Scientist: The target is a bacterial iron chaperone, or possibly one domain of it: MAAAPEPLRALLTRLRVQLSQALPDAEEVMMYGMPGFRIDGALVAGYAAFSKQCGLYIDPGAIADNAEAISALNLKATKTGVTFSAARPITDALVKTLAVASRHKKGVQGLD

The starting antibody Fv, numbered sequentially along each chain, is: VH: QVQLQQSGPELVKPGVSVKISCKASGYTDSFYPSYWVKQRPGQGLEWIGWILSWAPLIKYNEKFKGKATLTADTSSSTASMQLSSLTSEDSAVYFCARSYDYARHYWGQGTSVTVSS VL: DIVLTQSPASLAVSLGQRATISCRASESLVFSGNNYLNWYQQKPGQPPKLLIYRATSLESGIPARFSGSGSRTDFTLTINPVEADDVATYYCQQTKSMSITFGSGTKLEIK

Backbone model:
Amino acid sequence: MAAAPEPLRALLTRLRVQLSQALPDAEEVMMYGMPGFRIDGALVAGYAAFSKQCGLYIDPGAIADNAEAISALNLKATKTGVTFSAARPITDALVKTLAVASRHKKGVQGLD
Amino acid sequence: QVQLQQSGPELVKPGVSVKISCKASGYTDSFYPSYWVKQRPGQGLEWIGWILSWAPLIKYNEKFKGKATLTADTSSSTASMQLSSLTSEDSAVYFCARSYDYARHYWGQGTSVTVSS
Amino acid sequence: DIVLTQSPASLAVSLGQRATISCRASESLVFSGNNYLNWYQQKPGQPPKLLIYRATSLESGIPARFSGSGSRTDFTLTINPVEADDVATYYCQQTKSMSITFGSGTKLEIK
């Protein structure tokens, strides 16, 4: 939970809770101020705050498979990530859907 | 096992630019960043910046903003750093490092840059 | 930036004795039960070589006479017993924050 400015810190705190619930046996790790969730040595989800927005980073296949849902919330996506902010929030439901999809695409064992 | 191979030594005049490359010779997970470190003779290690090619995202040490420009090419597994407007203060060995898990790194062999008039 | 204060700056130790190097961070390096501090050895003309990661974990191929201890802000690298091959400079590094920082280094010599 990097030293992000508000309101981004609050958004990341909520995101972390949702990811933790979706990936209950994952190890939480930190890489250069960017926390993530790791299962069987694979990084299933990562997240960070930047100057104006937050990013959620997951498997590209999970992004591709959920492109319509992401677009329906007016969120921007890259090949591996979705950005969001207080003005353009991500829903808890979409976070969980993306996390589970990312785990499936990476083929990791864990609690599945 | 991954080895990071850096480009060879550079002897250059003040005011020019130089580009240092760092190529991975094995599998690397593109999710983890590459970063660069400067070491002047007899001095410690100074972080320059890191790059995440997939985000994309670059973070610079404020001291090196305007001096260093980081790029990466995932198709060739190569990270590069350009140093601009070189002065004698830029004479150093430059290392690349490549994360392979959240805590551990591979290191390149170093590239010596010498700026002489 | 997280400041890492390393001490001593230099250390002379007899062969077979214990060497102890300290690294203190300006803020906690803990995240989810792990400490994000690494120890490196560097010999002249060589890149840094990882010895210890996550404060206490020994890297593959590193002799067991190297060990790391400490947590949060106070960390120690111990070399016991010191051998001739250990003549080098040692650095701590933190990777918890977006700005990577290093300690200033400790030169180890055999007296």
């Amino acid at each position: 939970m990097a030293a992000a400015p508000e309101p981004l810190r609050a958004l990341l705190t909520r995101l972390r809770v949702q990811l933790s619930q979706a990936l209950p046996d994952a190890e939480e790790v930190m890489m250069y101020g960017m926390p993530g969730f790791r299962i069987d040595g694979a990084l299933v989800a990562g997240y960070a705050a930047f100057s104006k927005q937050c990013g959620l980073y997951i498997d590209p296949g999970a992004i591709a498979d959920n492109a319509e849902a992401i677009s329906a919330l007016n969120l921007k996506a890259t090949k591996t990530g979705v950005t969001f902010s207080a003005a353009r929030p991500i829903t808890d439901a979409l976070v969980k859907t993306l996390a589970v999809a990312s785990r499936h695409k990476k083929g990791v064992q864990g609690l599945d | 096992q991954v080895q990071l191979q850096q480009s060879g030594p550079e002897l250059v005049k003040p005011g020019v630019s130089v580009k240092i490359s760092c190529k991975a010779s094995g599998y690397t997970d593109s999710f983890y960043p590459s970063y660069w470190v400067k070491q002047r003779p007899g001095q410690g290690l100074e972080w320059i910046g890191w790059i995440l090619s997939w985000a994309p995202l670059i973070k610079y040490n404020e001291k090196f903003k305007g001096k260093a420009t980081l790029t990466a090419d995932t198709s060739s597994s190569t990270a590069s750093m350009q140093l601009s407007s070189l002065t004698s203060e830029d004479s150093a060995v430059y290392f690349c490092a490549r994360s392979y898990d959240y805590a551990r790194h591979y290191w390149g062999q170093g590239t010596s840059v010498t700026v002489s008039s | 930036d997280i400041v890492l204060t390393q001490s001593p700056a230099s250390l002379a130790v007899s062969l077979g004795q214990r060497a102890t190097i300290s690294c203190r961070a300006s803020e906690s390096l803990v995240f989810s039960g792990n400490n994000y501090l690494n120890w490196y050895q560097q010999k002249p003309g060589q890149p840094p070589k990882l010895l210890i990661y996550r404060a206490t974990s020994l890297e593959s191929g590193i002799p067991a006479r190297f060990s790391g201890s400490g947590s949060r802000t106070d960390f120690t690298l111990t070399i016991n017993p010191v051998e001739a091959d250990d003549v080098a400079t040692y650095y701590c590094q933190q990777t918890k924050s977006m700005s990577i920082t290093f300690g200033s280094g400790t030169k180890l010599e055999i007296k």

Where do they meet?

Colleague: Mainly along the target's strand and loop from Glu27 to Pro35, with Arg38 nearby. Heavy and light side chains surround target Tyr32. All structures and binding changes here are computed predictions, not observations.

Scientist: What does the step with heavy Y102F and H105Y do?

Colleague: Predicted affinity is much lower. In CDR-H3, Phe102 gives up tyrosine's hydrogen bond to target Glu27 and adds packing on target Met31 and Leu43. Tyr105 rests against target Tyr32 without histidine's hydrogen bond. Either lost bond could contribute.

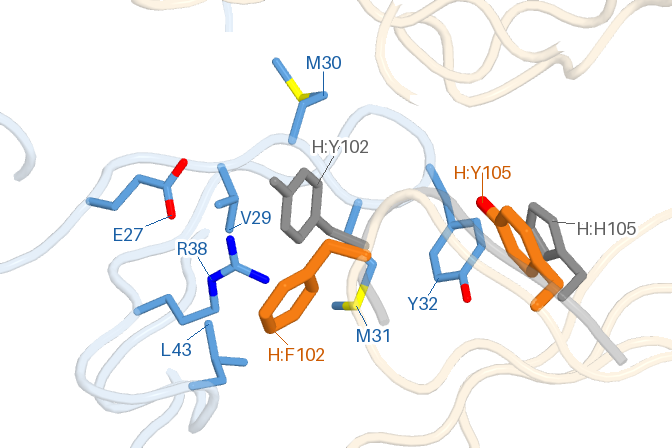
Heavy Y102F and H105Y near target Glu27, Met31 and Tyr32, with old side chains gray, new ones orange and target residues blue. These views use one predicted model apiece and draw its polar contacts as dashes; the discussion ignores those that don't recur across predictions.

Scientist: What about heavy P33L and S99W with light Y36F and M98W?

Colleague: Predicted affinity falls sharply, and no reliable pose emerges. Larger side chains around target Tyr32 may crowd it, while light Phe36 lacks the hydroxyl that bonds to the target's Met30 backbone.

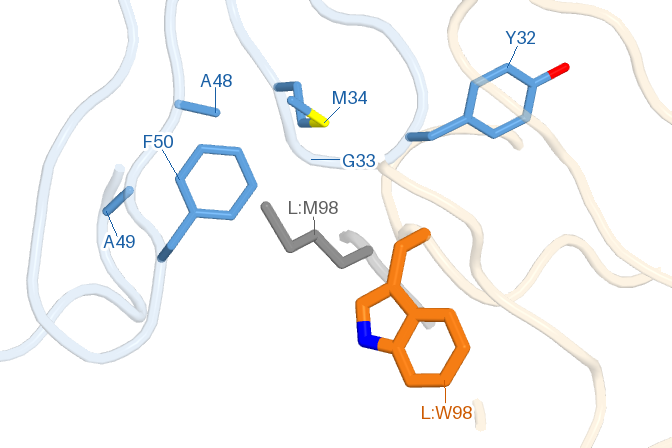
Light M98W beside target Tyr32, Gly33 and Met34.

Scientist: And heavy P33H and A55S with light S32T and Y36L?

Colleague: Again predicted affinity is far lower, with the binding position uncertain. In the baseline, heavy Ala55 and light Ser32 only graze the target. Heavy Pro33, against target Met31 and Tyr32, and light Tyr36, against target Met30, seem likelier to matter.

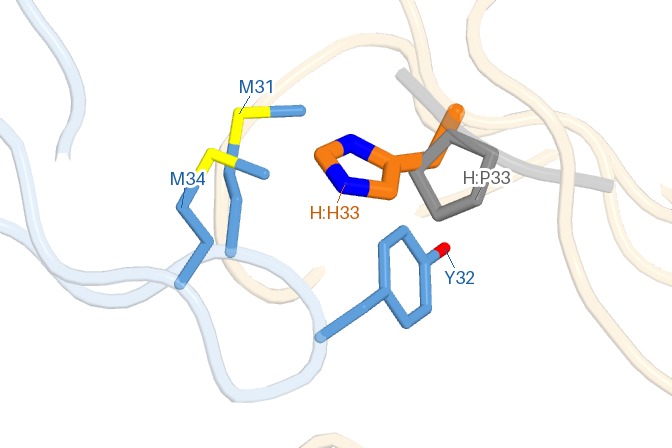
Heavy P33H near target Met31, Tyr32 and Met34.

Scientist: Suppose we take light T95I and M98G, in CDR-L3?

Colleague: Predicted affinity is about the same, so the baseline stays. Ile95 keeps the packing and backbone hydrogen bond with target Tyr32. Gly98 gives up most of methionine's contact with target Tyr32 and Gly33, suggesting that side chain is dispensable here.

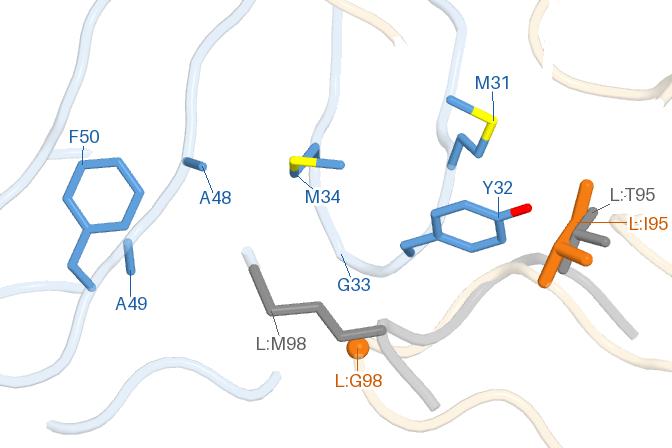
Light T95I and M98G around target Tyr32 and Gly33.

Scientist: How do heavy Y32G, A55S and Y102R fare with light S32T?

Colleague: They give much lower predicted affinity and no dependable pose. Heavy Gly32 removes a ring that lies on target Met31. Heavy Arg102 would bring positive charge near target Arg38, a plausible but unproven problem.

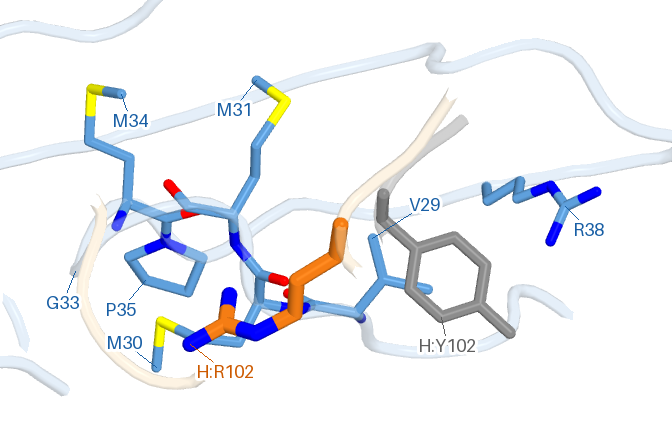
Heavy Y102R, overlaid on the baseline pose, near target Val29 and Arg38.

Scientist: What if heavy Y102F comes with light I100T?

Colleague: Predicted affinity hardly moves. Heavy Phe102 trades the bond to target Glu27 for broader nonpolar contact, including target Met30, Met31 and Leu43. Light Thr100 still meets target Tyr32. The Glu27 bond looks expendable, which casts suspicion on heavy H105Y earlier.

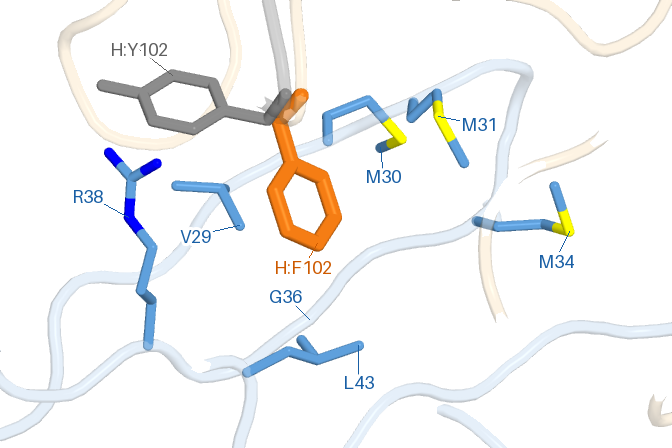
Heavy Y102F among target Val29, Met30, Met31 and Leu43.

Scientist: Then what about heavy L52I and H105Y?

Colleague: Predicted affinity is lower. Ile52 touches target Met34 as leucine does, but Tyr105 makes no stable contact, and light Thr95 and Met98 lose their hold on target Tyr32. Both steps containing H105Y fare poorly, so the bulkier ring may fit badly there.

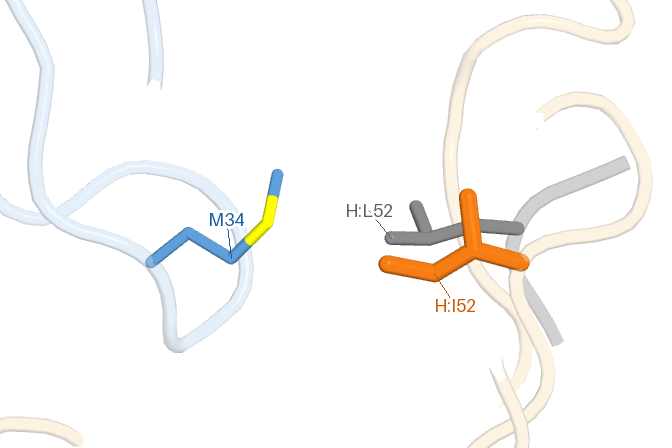
Heavy L52I against target Met34.

Scientist: What happens with heavy Y102F and light K96F?

Colleague: Predicted affinity is higher, and this becomes the baseline. Light Phe96 keeps the backbone bond to target Gly33 and adds packing on target Met30, whose flexible, nonpolar side chain suits a ring. Heavy Phe102 lies against target Val29, Met31, Arg38 and Leu43, and heavy Asp101 gains a salt bridge to that arginine. Y102F brings no gain with its other partners, which points toward K96F without isolating it.

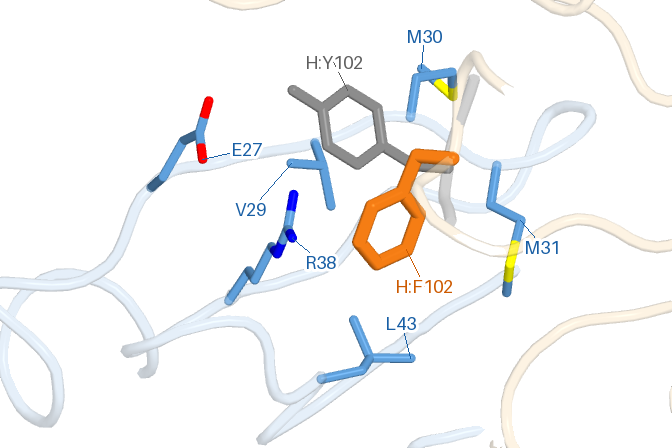
Heavy Y102F near target Val29, Met31, Arg38 and Leu43.

Scientist: From there, what do heavy Y35L and D101S do?

Colleague: They leave predicted affinity essentially unchanged and are not kept. Leu35 still touches target Tyr32. Ser101 loses the salt bridge to target Arg38, so that pairing may contribute little.

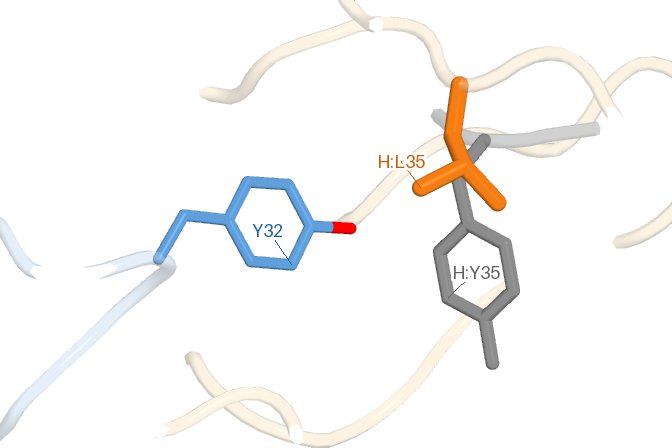
Heavy Y35L beside target Tyr32.

Scientist: And heavy L57I with light Y36T?

Colleague: That pair has lower predicted affinity. Heavy Ile57 retains contact with target Phe50 and adds target Tyr57. Light Thr36 still touches target Met30, but the hydrogen bond to its backbone is gone, probably because threonine is too short. That loss is the likelier cause.

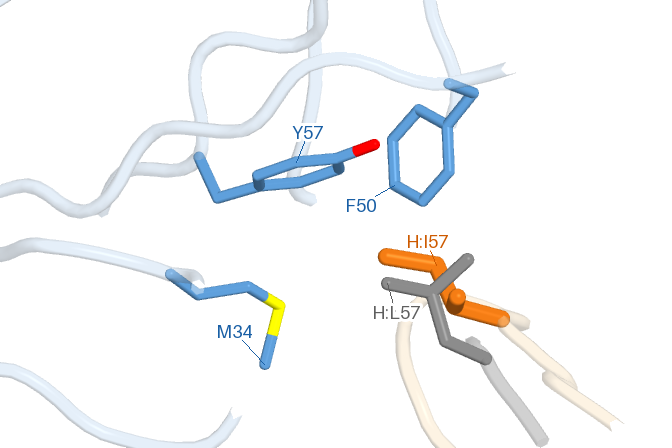
Heavy L57I near target Phe50 and Tyr57.

Scientist: How about light Y36I and S97M?

Colleague: Predicted affinity drops steeply, with no trustworthy pose. Ser97 only brushes target Tyr32 and Gly33, whereas Ile36 cannot supply tyrosine's hydrogen bond. Every replacement of light Tyr36 so far accompanies a decline, though always alongside other mutations.

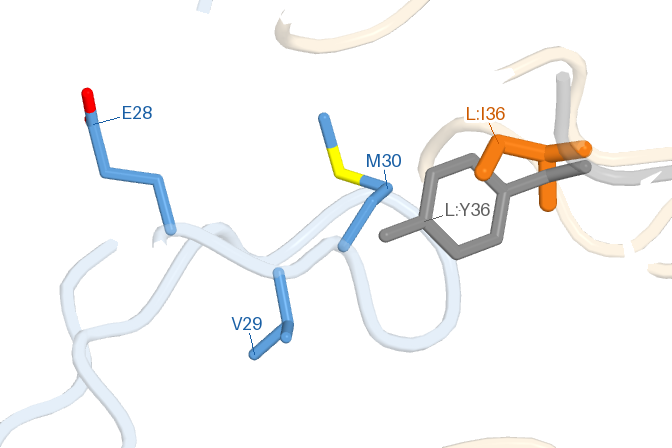
Light Y36I, overlaid on the baseline pose, beside target Glu28, Val29 and Met30.

Scientist: What comes of heavy L52F and light T95Y?

Colleague: Predicted affinity holds level, and so the baseline stands. Heavy Phe52 reaches target Met34 as well as Met31, and light Tyr95 preserves threonine's contacts with target Tyr32. Heavy Asp101 loses its salt bridge and heavy His105 its hydrogen bond, so that bond alone may not explain the H105Y results.

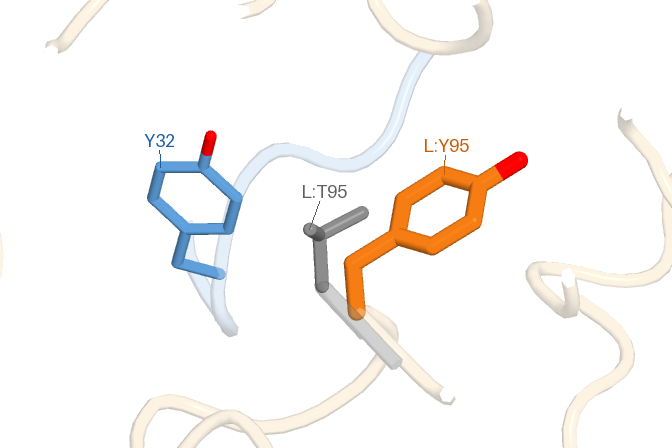
Light T95Y against target Tyr32.

Scientist: What about heavy A103D with light T95I, S97I and M98G?

Colleague: This step gives higher predicted affinity and becomes the baseline. Heavy Ala103 makes no lasting contact, but Asp103 forms a salt bridge with target Arg38, replacing the one from heavy Asp101. Light Ile95 stays against target Tyr32 without the backbone bond, while light Ile97 and Gly98 only skim the surface. Since T95I and M98G together are neutral earlier, the aspartate is a plausible contributor, though S97I or the combination could matter.

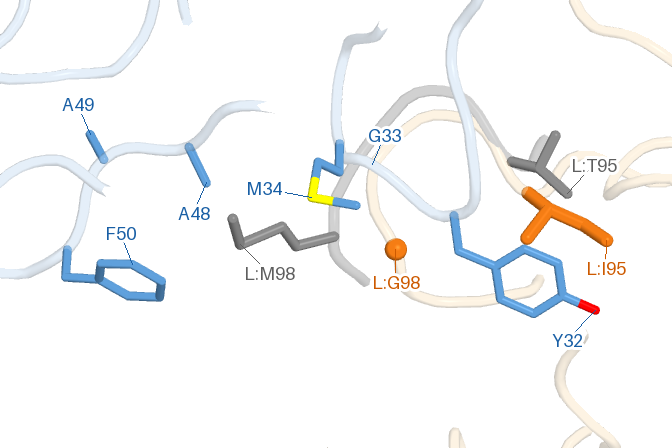
Light M98G and T95I near target Tyr32, Gly33 and Met34.

Scientist: And heavy D101E with light R54H, I95V and F96Y?

Colleague: Predicted affinity is far lower, and the antibody shifts. Light His54 loses arginine's salt bridge to target Glu27, and heavy Phe102 and His105 lose their contacts with target Tyr32. Heavy Glu101 and light Val95 and Tyr96 keep their predecessors' contacts, so the missing bridge and the shift are the main suspects.

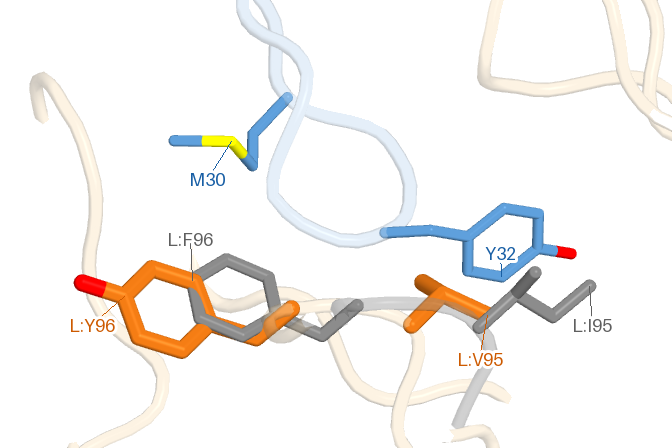
Light F96Y and I95V beside target Met30 and Tyr32.

Scientist: What do heavy W54N, D101G and F102L do with light F31A?

Colleague: Predicted affinity is greatly reduced, and the pose is unresolved. The step removes rings across the site: heavy Trp54 from target Thr80, heavy Phe102 from target Met31 and Tyr32, and light Phe31 from target Arg16, Glu28, Val29, Met30 and Pro35. Smaller side chains probably cannot cover those surfaces.

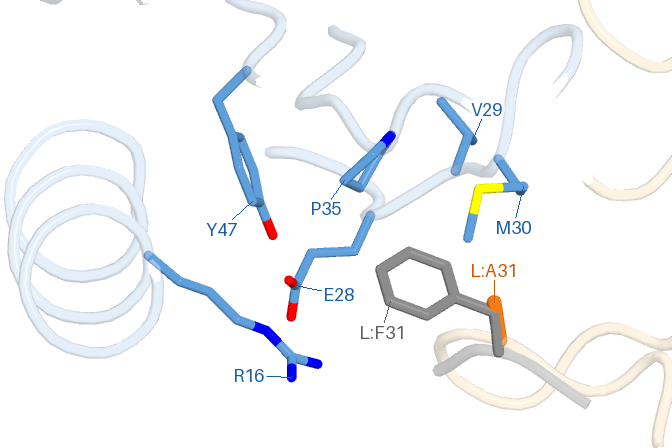
Light F31A, overlaid on the baseline pose, near target Arg16, Met30 and Pro35.

Scientist: What about heavy P33G and F102R?

Colleague: Much lower predicted affinity follows, with a shifted pose. Gly33 scarcely reaches target Tyr32, where proline sits snugly. Arg102 leaves target Met31 and Tyr32 for Val29. Losing proline's rigidity could hurt, as could putting charge on a largely nonpolar patch.

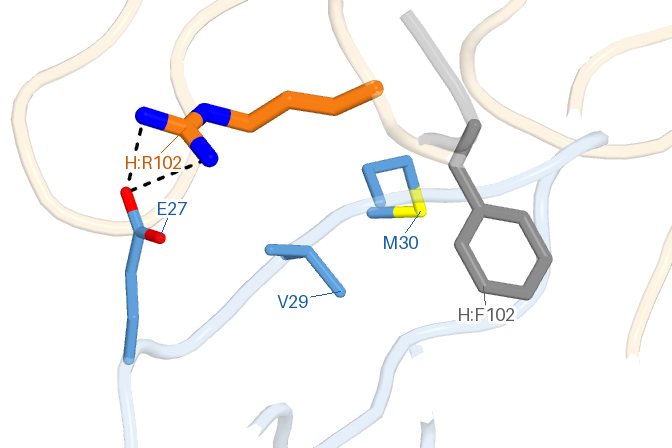
Heavy F102R near target Glu27, Val29 and Met30, with the baseline binder overlaid on the new pose.

Scientist: And heavy F102Y and D103T with light Y36F and R54E?

Colleague: Predicted affinity is much lower, with no credible pose. Heavy Thr103 cannot form the salt bridge to target Arg38, light Phe36 cannot bond to the target's Met30 backbone, and light Glu54 would face target Glu27 with like charge. Their effects cannot be separated.

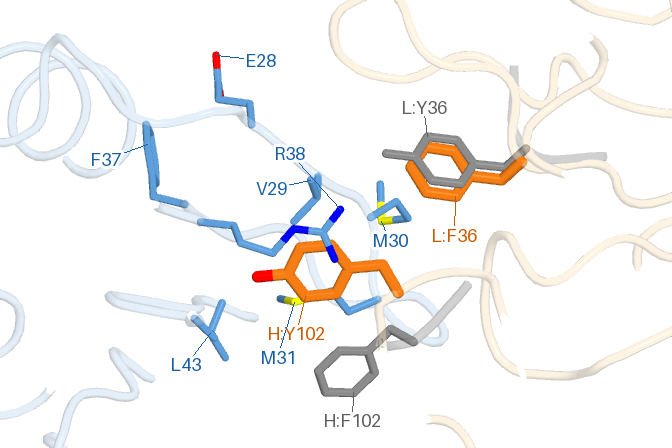
Heavy F102Y and light Y36F, overlaid on the baseline pose, near target Met30, Met31 and Arg38.

Scientist: Which design comes out best overall?

Colleague: The one carrying heavy Y102F and A103D with light T95I, K96F, S97I and M98G. Its predicted affinity is higher than the start's, and its interface is modelled with moderate confidence: VH: QVQLQQSGPELVKPGVSVKISCKASGYTDSFYPSYWVKQRPGQGLEWIGWILSWAPLIKYNEKFKGKATLTADTSSSTASMQLSSLTSEDSAVYFCARSYDFDRHYWGQGTSVTVSS VL: DIVLTQSPASLAVSLGQRATISCRASESLVFSGNNYLNWYQQKPGQPPKLLIYRATSLESGIPARFSGSGSRTDFTLTINPVEADDVATYYCQQIFIGSITFGSGTKLEIK

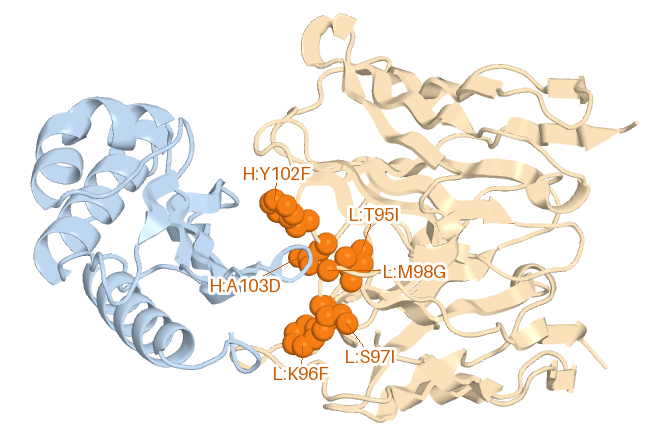
The final complex, target pale blue and binder pale orange, with side chains that differ from the start as orange spheres.

Scientist: So what does this target want from a binder?

Colleague: The predictions favor aromatic cover over its Val29 to Tyr32 stretch, from light Phe31, light Phe96 and heavy Phe102, with light Tyr36 also bonding to the target's Met30 backbone. Around target Tyr32 they favor keeping heavy Pro33 and His105, while light 95 accepts varied side chains and light 98 can be glycine. They also favor opposite charges, with heavy Asp103 facing target Arg38 and light Arg54 facing target Glu27.

They disfavor replacing light Tyr36, stripping away the rings, or putting arginine at heavy 102 or tyrosine at heavy 105. Because the mutations always come in groups, each of these preferences is an inference.